Designing a minibinder against a FluMu N-terminal domain protein

A surface that mixes aromatic and aliphatic side chains with many charged ones poses a double problem: a binder must cover the nonpolar parts while leaving each charge with either water or a suitable partner. Such a site lies on the Mu-like prophage FluMu N-terminal domain-containing protein from Oceanospirillaceae. All structures and effects on binding described here are a prediction model's estimates, presumably sensible but never measured.

Target sequence: MSKATIIVICAAGTGYRRAGEVFQQGRNEFPADHFNEAQLEQLRSDRRTELLEGEAVKDSEAQGAVDAKRLAELVAHIGQLDKKDAALWKEDGSPKANAYPKGTTAEERDAAWEAFTDELDKA

Starting 68-residue minibinder: SARLRRRIRAFKRRLLAEALPRGLSSEERFEKSIYYLIRMKRIVRAAGSEREIFDRLEALLAEAKRAQ

The predicted pose of the binder on its target:
Amino acid sequence: MSKATIIVICAAGTGYRRAGEVFQQGRNEFPADHFNEAQLEQLRSDRRTELLEGEAVKDSEAQGAVDAKRLAELVAHIGQLDKKDAALWKEDGSPKANAYPKGTTAEERDAAWEAFTDELDKA
Amino acid sequence: SARLRRRIRAFKRRLLAEALPRGLSSEERFEKSIYYLIRMKRIVRAAGSEREIFDRLEALLAEAKRAQ
Repeated sequence: MSKATIIVICAAGTGYRRAGEVFQQGRNEFPADHFNEAQLEQLRSDRRTELLEGEAVKDSEAQGAVDAKRLAELVAHIGQLDKKDAALWKEDGSPKANAYPKGTTAEERDAAWEAFTDELDKA
Repeated sequence: SARLRRRIRAFKRRLLAEALPRGLSSEERFEKSIYYLIRMKRIVRAAGSEREIFDRLEALLAEAKRAQ
């Protein structure tokens, strides 16, 4: 292969601008030479982005990525949950699995909660 | 890195288990958990090293325990 692929996992909402790029929430794929070293350092140091290179890219392909539109729907869902209903919430303050729509995976729940709390941090 | 994220996640569980007073309603627990999660995110974002991250996270936990 003449060029390796790099992956940026964006925990922030779609439209997040960093390192000269606009990301969708979730998995973003780029050619290995898309970013210069300064941009790569920005992505490595940014807690909202995770840079995957080489071996880690193969590992991430086995895990799958959460679709950005689906993630936004789940974040909105969390915002609608009744905070006074103890049956919906774990002791750590995050929603229980049964508070999410049917078919929501653990990966989706984790990503949605992280994105929801990131939105609150921005406010 | 995956290792750093696992370590931060483990600390998050410890913080939320130890920082919240007993007897809170679900709404109070949500609000306090969010407060500490945001404090953690800001520490992780601002710190220049893994050592600084965890030094500041331990200080946050100590602060939270005093506030009980």

The binder meets the target mainly through its second helix. At one end, its S26, E27, R29 and S33 lie along a target loop that includes K83 and D92. Binder F30, I34, L37 and I38 face a patch formed by the target's W89, W113, F116 and L120. Farther along, binder K41, R42 and R45 meet the target's E114, D118 and D121. Each design is made from, and compared with, the best one so far, called the baseline.

The first design carries E31G, and the modelled interaction gets stronger. Position 31 is in the binder's second helix, and neither glutamate nor glycine keeps steady contact with the target. Elsewhere, binder K41 gains packing against target D118. Removing a negative charge may help against an acidic partner, though the contacts give no direct explanation. E31G enters the baseline.

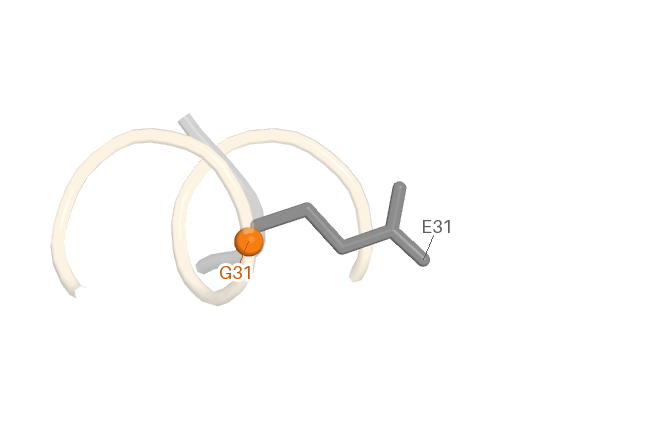
E31G, with no target residue near enough to draw; close-ups show the old side chain in gray, the new in orange and target residues in blue. In every panel, a dashed line is a polar contact in that particular model; the text counts only contacts that most of the models share.

With F30R/S33A, the modelled interaction becomes much weaker. Binder F30 had rested against the target's K83, W89, W113 and F116, while S33 hydrogen-bonded to the target's D92 backbone. Now the binder cannot be placed reliably. Putting a charge among aromatic rings is a plausible cause, but this design cannot separate the mutations.

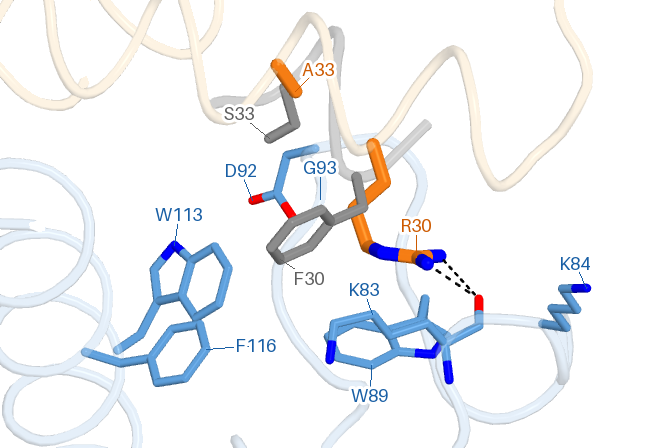
F30R/S33A among target residues including W89, D92, W113 and F116.

L20K/S26E greatly weakens the modelled interaction. Binder L20, in a loop, had leaned on target D92, and S26 had hydrogen-bonded to the target's K83 backbone while touching A86 and W89. No dependable arrangement remains. Either long, charged replacement might fit poorly against the target loop.

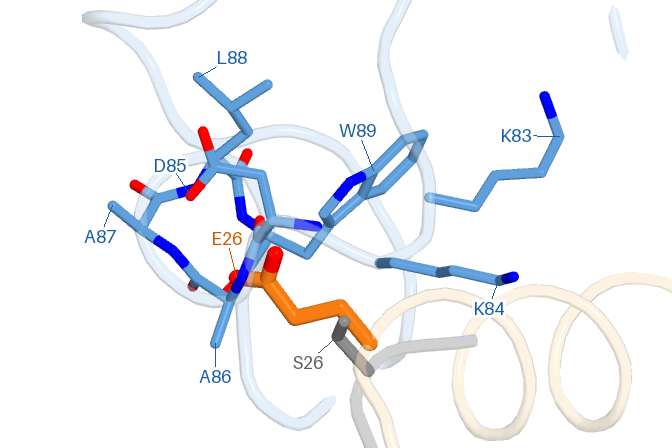
S26E overlaid on the earlier pose, near target K83, D85, A86 and W89.

Next comes R42Y, which leaves the modelled interaction far weaker. The arginine in the second helix had formed a salt bridge with target D121, and with tyrosine the binder's position is uncertain. A neutral, rigid ring is probably a poor substitute for a flexible cation beside this carboxylate.

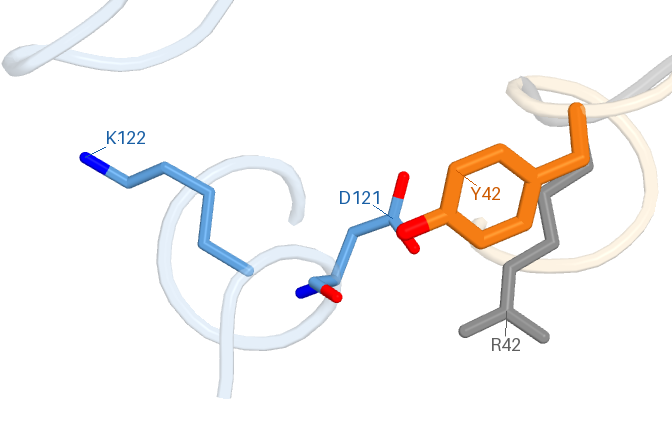
R42Y overlaid on the earlier pose, beside target D121 and K122.

For L20H/R42F, the modelled interaction is much weaker. The mutations replace the leucine touching target D92 and the arginine paired with target D121, and no trustworthy complex emerges. This fits the idea that rings suit position 42 badly, although the histidine may contribute.

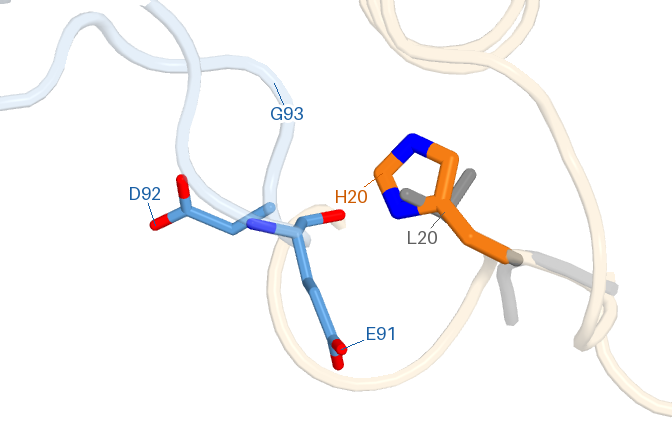
L20H beside target E91, D92 and G93.

K41G makes the modelled interaction far weaker. From the second helix, the lysine had formed salt bridges with target E114 and D118 and a hydrogen bond with T117. Glycine can supply none of these and may also loosen the helix, which could explain why the binder finds no clear placement.

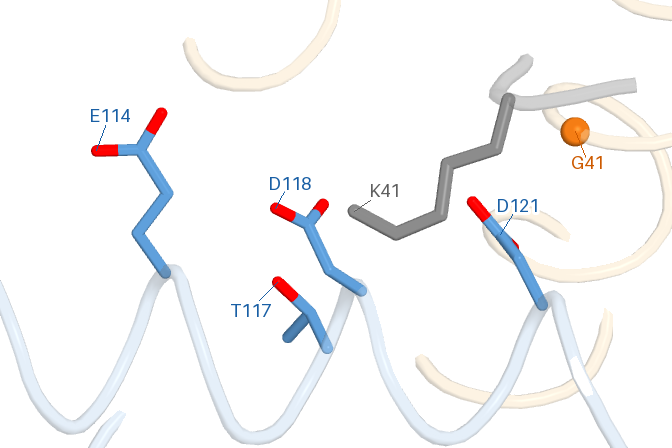
K41G opposite target E114, T117, D118 and D121.

With K12E, the modelled interaction grows stronger. Binder K12, in the first helix, had a salt bridge to target E114 in the baseline, whereas the glutamate has no lasting target contact, so the contacts do not account for the gain. One possibility is that glutamate eases repulsion within this very basic helix. The baseline becomes K12E/E31G.

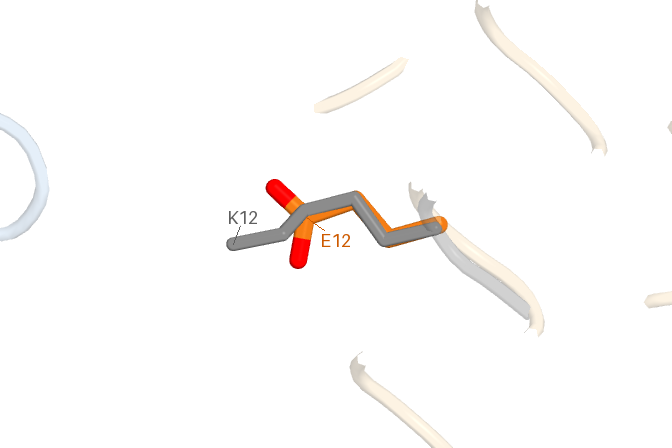
K12E, with the old binder overlaid on the new pose and no target residue near enough to draw.

F30N weakens the modelled interaction sharply. The phenylalanine's packing against target K83, W89, W113 and F116 gives way to an unresolved binding mode. Asparagine is small and polar, and presumably cannot cover this nonpolar surface as a ring does.

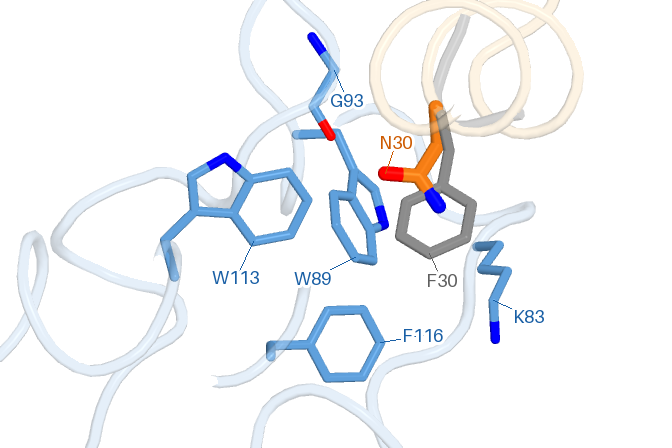
F30N overlaid on the earlier pose, among target K83, W89, W113 and F116.

The pair A2V/R42Y gives a much weaker modelled interaction. Binder A2, at the start of the first helix, had no steady target contact, while R42 paired with target D121. The complex is again uncertain. R42Y did this alone, so valine evidently offers no rescue.

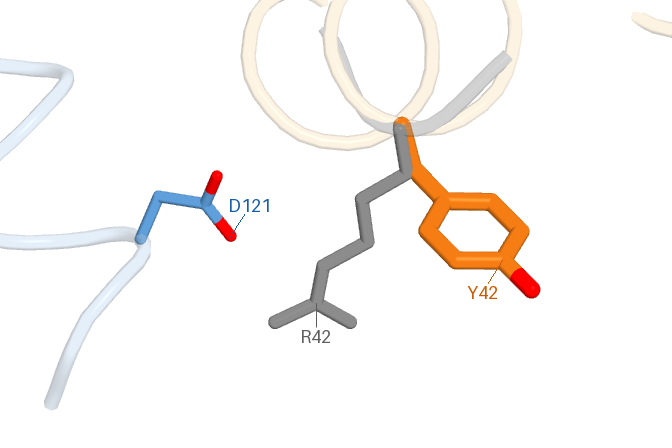
R42Y overlaid on the earlier pose, next to target D121.

When F30R is made alone, the modelled interaction gets far weaker. The ring that lay against the target's aromatic patch is gone, and the binder has no reliable position. This mutation is therefore enough to account for the earlier F30R/S33A result.

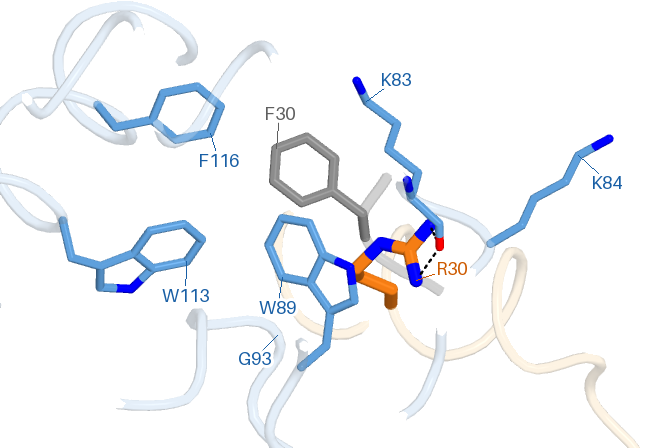
F30R among target residues including K83, W89, W113 and F116.

R45Q leads to a weaker modelled interaction. Near the end of the second helix, the arginine's salt bridge to target D121 dwindles to a glancing contact from glutamine. Polarity alone seems unable to replace arginine's charge and reach.

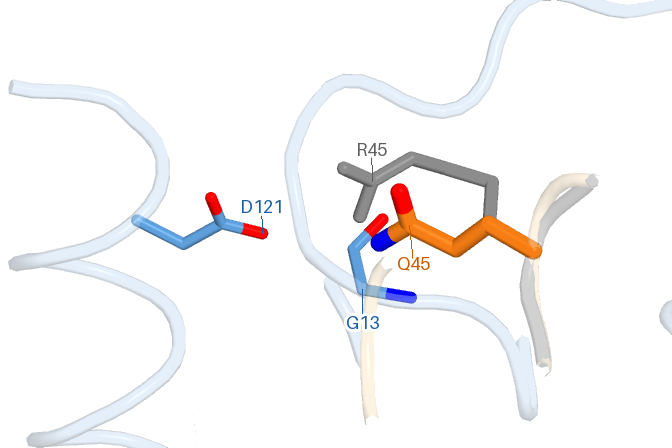
R45Q with target G13 and D121, the old binder overlaid on the new pose.

At the same position, R45Y makes the modelled interaction much weaker. Tyrosine loses the bridge to target D121 and finds no steady partner, and the binder shifts. Both replacements remove a positive charge, and the bulky ring may add a problem of fit.

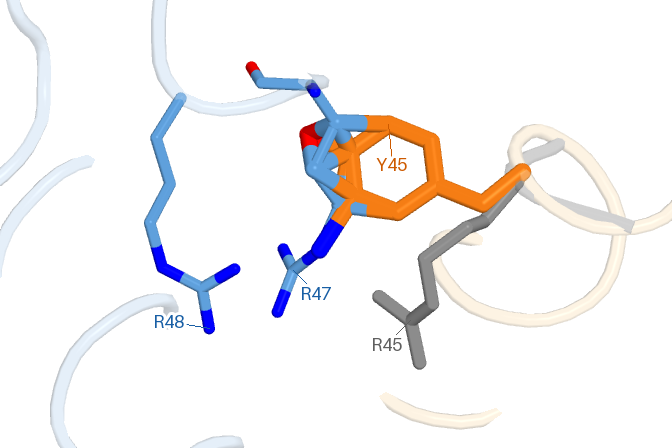
R45Y with the target's R47 and R48, the old binder overlaid on the new pose.

S33A/G48R strengthens the modelled interaction. Binder position 33 gives up its hydrogen bond to the target's D92 backbone, and alanine only grazes D92 and G93. Binder position 48, in a loop, has no steady target contact before or after. Meanwhile, binder R29 gains a hydrogen bond to the target's E91 backbone, and binder L16 leaves target D92. Either mutation could be responsible, and both join K12E/E31G in the baseline.

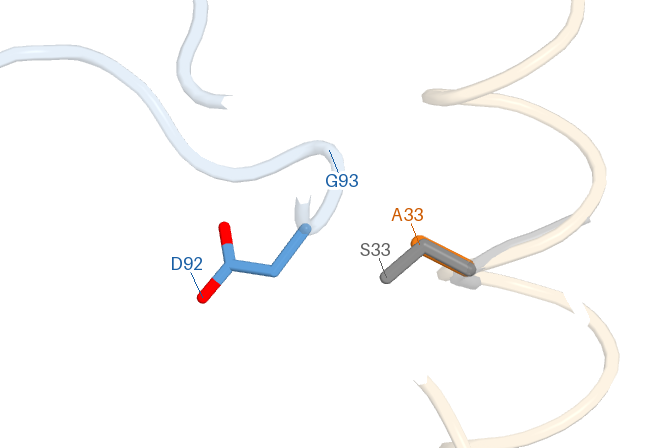
S33A beside target D92 and G93.

The reversion A33S, with R48 retained, makes the modelled interaction weaker. Serine recovers its bond to the target's D92 backbone, binder L16 returns to D92, and binder R9 pairs with target D110, but binder I34 loses contact with target F116. This isolates a benefit from alanine, which stays. Its small size and preference for helices may aid neighboring nonpolar packing enough to outweigh a hydrogen bond.

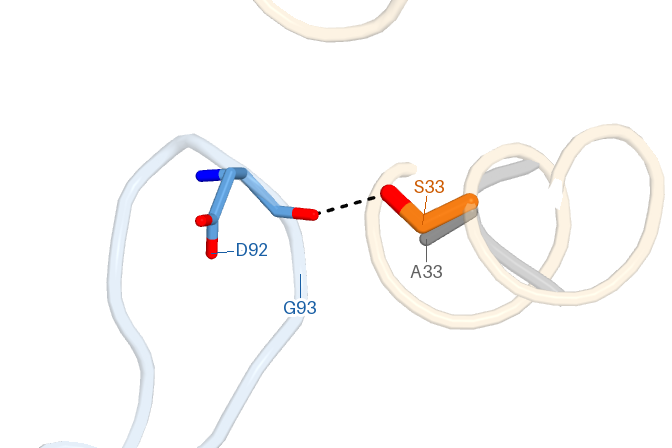
A33S beside target D92 and G93, the old binder overlaid on the new pose.

With I34Y, the modelled interaction is far weaker. Isoleucine, midway along the second helix, had fitted against target W113, F116 and L120, whereas tyrosine meets F116, T117 and K122. The binder moves, taking its I38 off target L120 and D121 and bringing its E12 near the like charge of target E114. The ring appears too large for the original space.

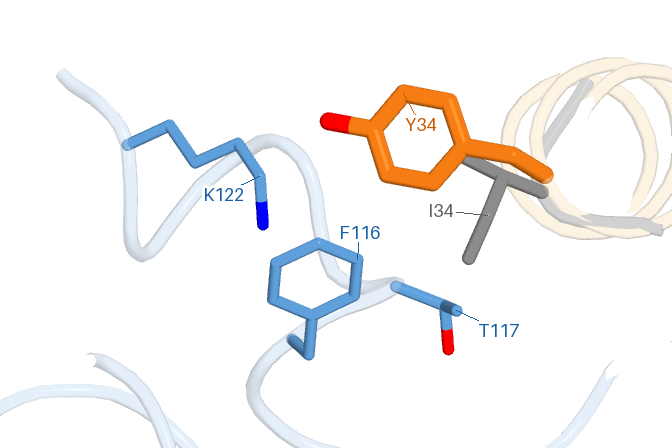
I34Y with target F116, T117 and K122, the old binder overlaid on the new pose.

L20F/R42E weakens the modelled interaction. Phenylalanine touches target D92 as leucine did, but glutamate puts a negative charge beside target D121 in place of a salt bridge. Binder R29 also loses its bond to the target's E91 backbone. Repulsion is a likely contributor, though neither mutation is isolated. The penalty is milder than with rings at position 42 on an earlier baseline, so shape or background may matter alongside charge.

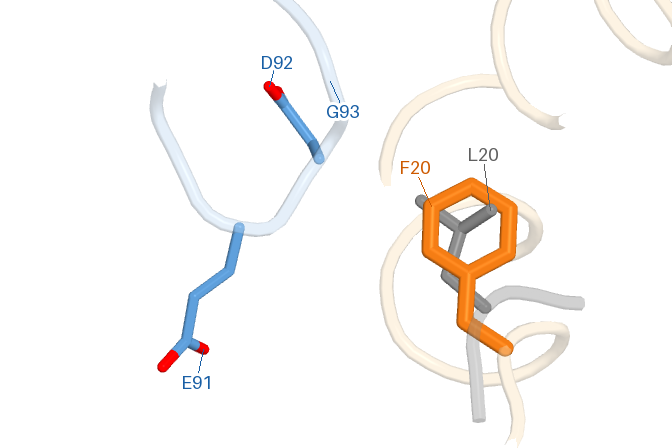
L20F beside target E91, D92 and G93.

On the current baseline, F30R yields a much weaker modelled interaction. Arginine touches target W89 and G93 but lacks phenylalanine's contacts with K83, W113 and F116. The binder is displaced, and its S26 loses the hydrogen bond to the target's K83 backbone. This suggests that the ring also holds its neighbors in register with the target loop.

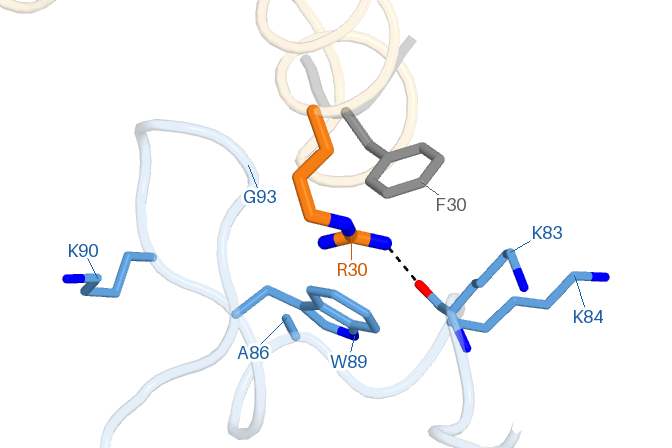
F30R near target K83, W89 and G93, the old binder overlaid on the new pose.

E27N makes the modelled interaction far weaker. Early in the second helix, asparagine keeps glutamate's packing and backbone hydrogen bond with target K83 but no longer touches K84. Binder I34 also loses target F116. Glutamate's length and negative charge probably suit these lysines, even without a defined salt bridge.

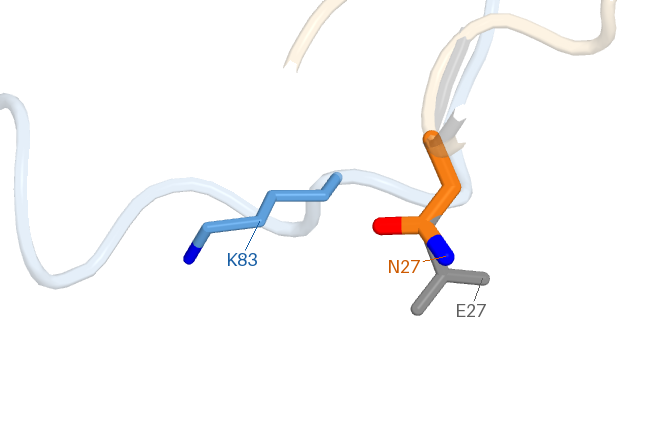
E27N beside target K83, the old binder overlaid on the new pose.

The best design overall is K12E/E31G/S33A/G48R, with a confidently predicted interface and a modelled interaction far stronger than at the start.

Final sequence: SARLRRRIRAFERRLLAEALPRGLSSEERFGKAIYYLIRMKRIVRAARSEREIFDRLEALLAEAKRAQ

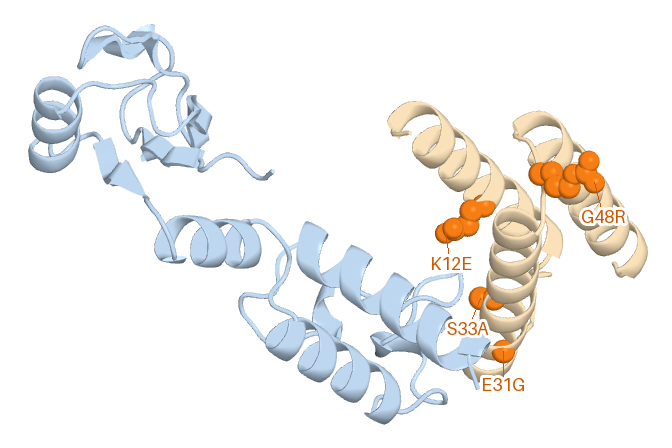
The final complex, with the target pale blue, the binder pale orange and side chains that differ from the start as orange spheres.

Against this target, the predictions favor a helix with a nonpolar center and complementary charges at its ends. Binder F30 and I34, accompanied by L37 and I38, cover the target's W89, W113, F116 and L120. Phenylalanine is preferred at 30, compact isoleucine at 34, and alanine over serine at 33. At one end, binder S26, E27 and R29 hydrogen-bond to the target loop's backbone, with glutamate favored beside its lysines. At the other, long positive side chains at binder positions 41, 42 and 45 meet target D118 and D121.

The predictions argue against polar or charged residues at 30, a bulky ring at 34, 42 or 45, a shorter neutral side chain at 27, and removal of the positive charges facing the acidic helix. The mutations that are kept all end up with little or no target contact, so the predicted gains come from preserving the main contacts while adjusting the residues around them.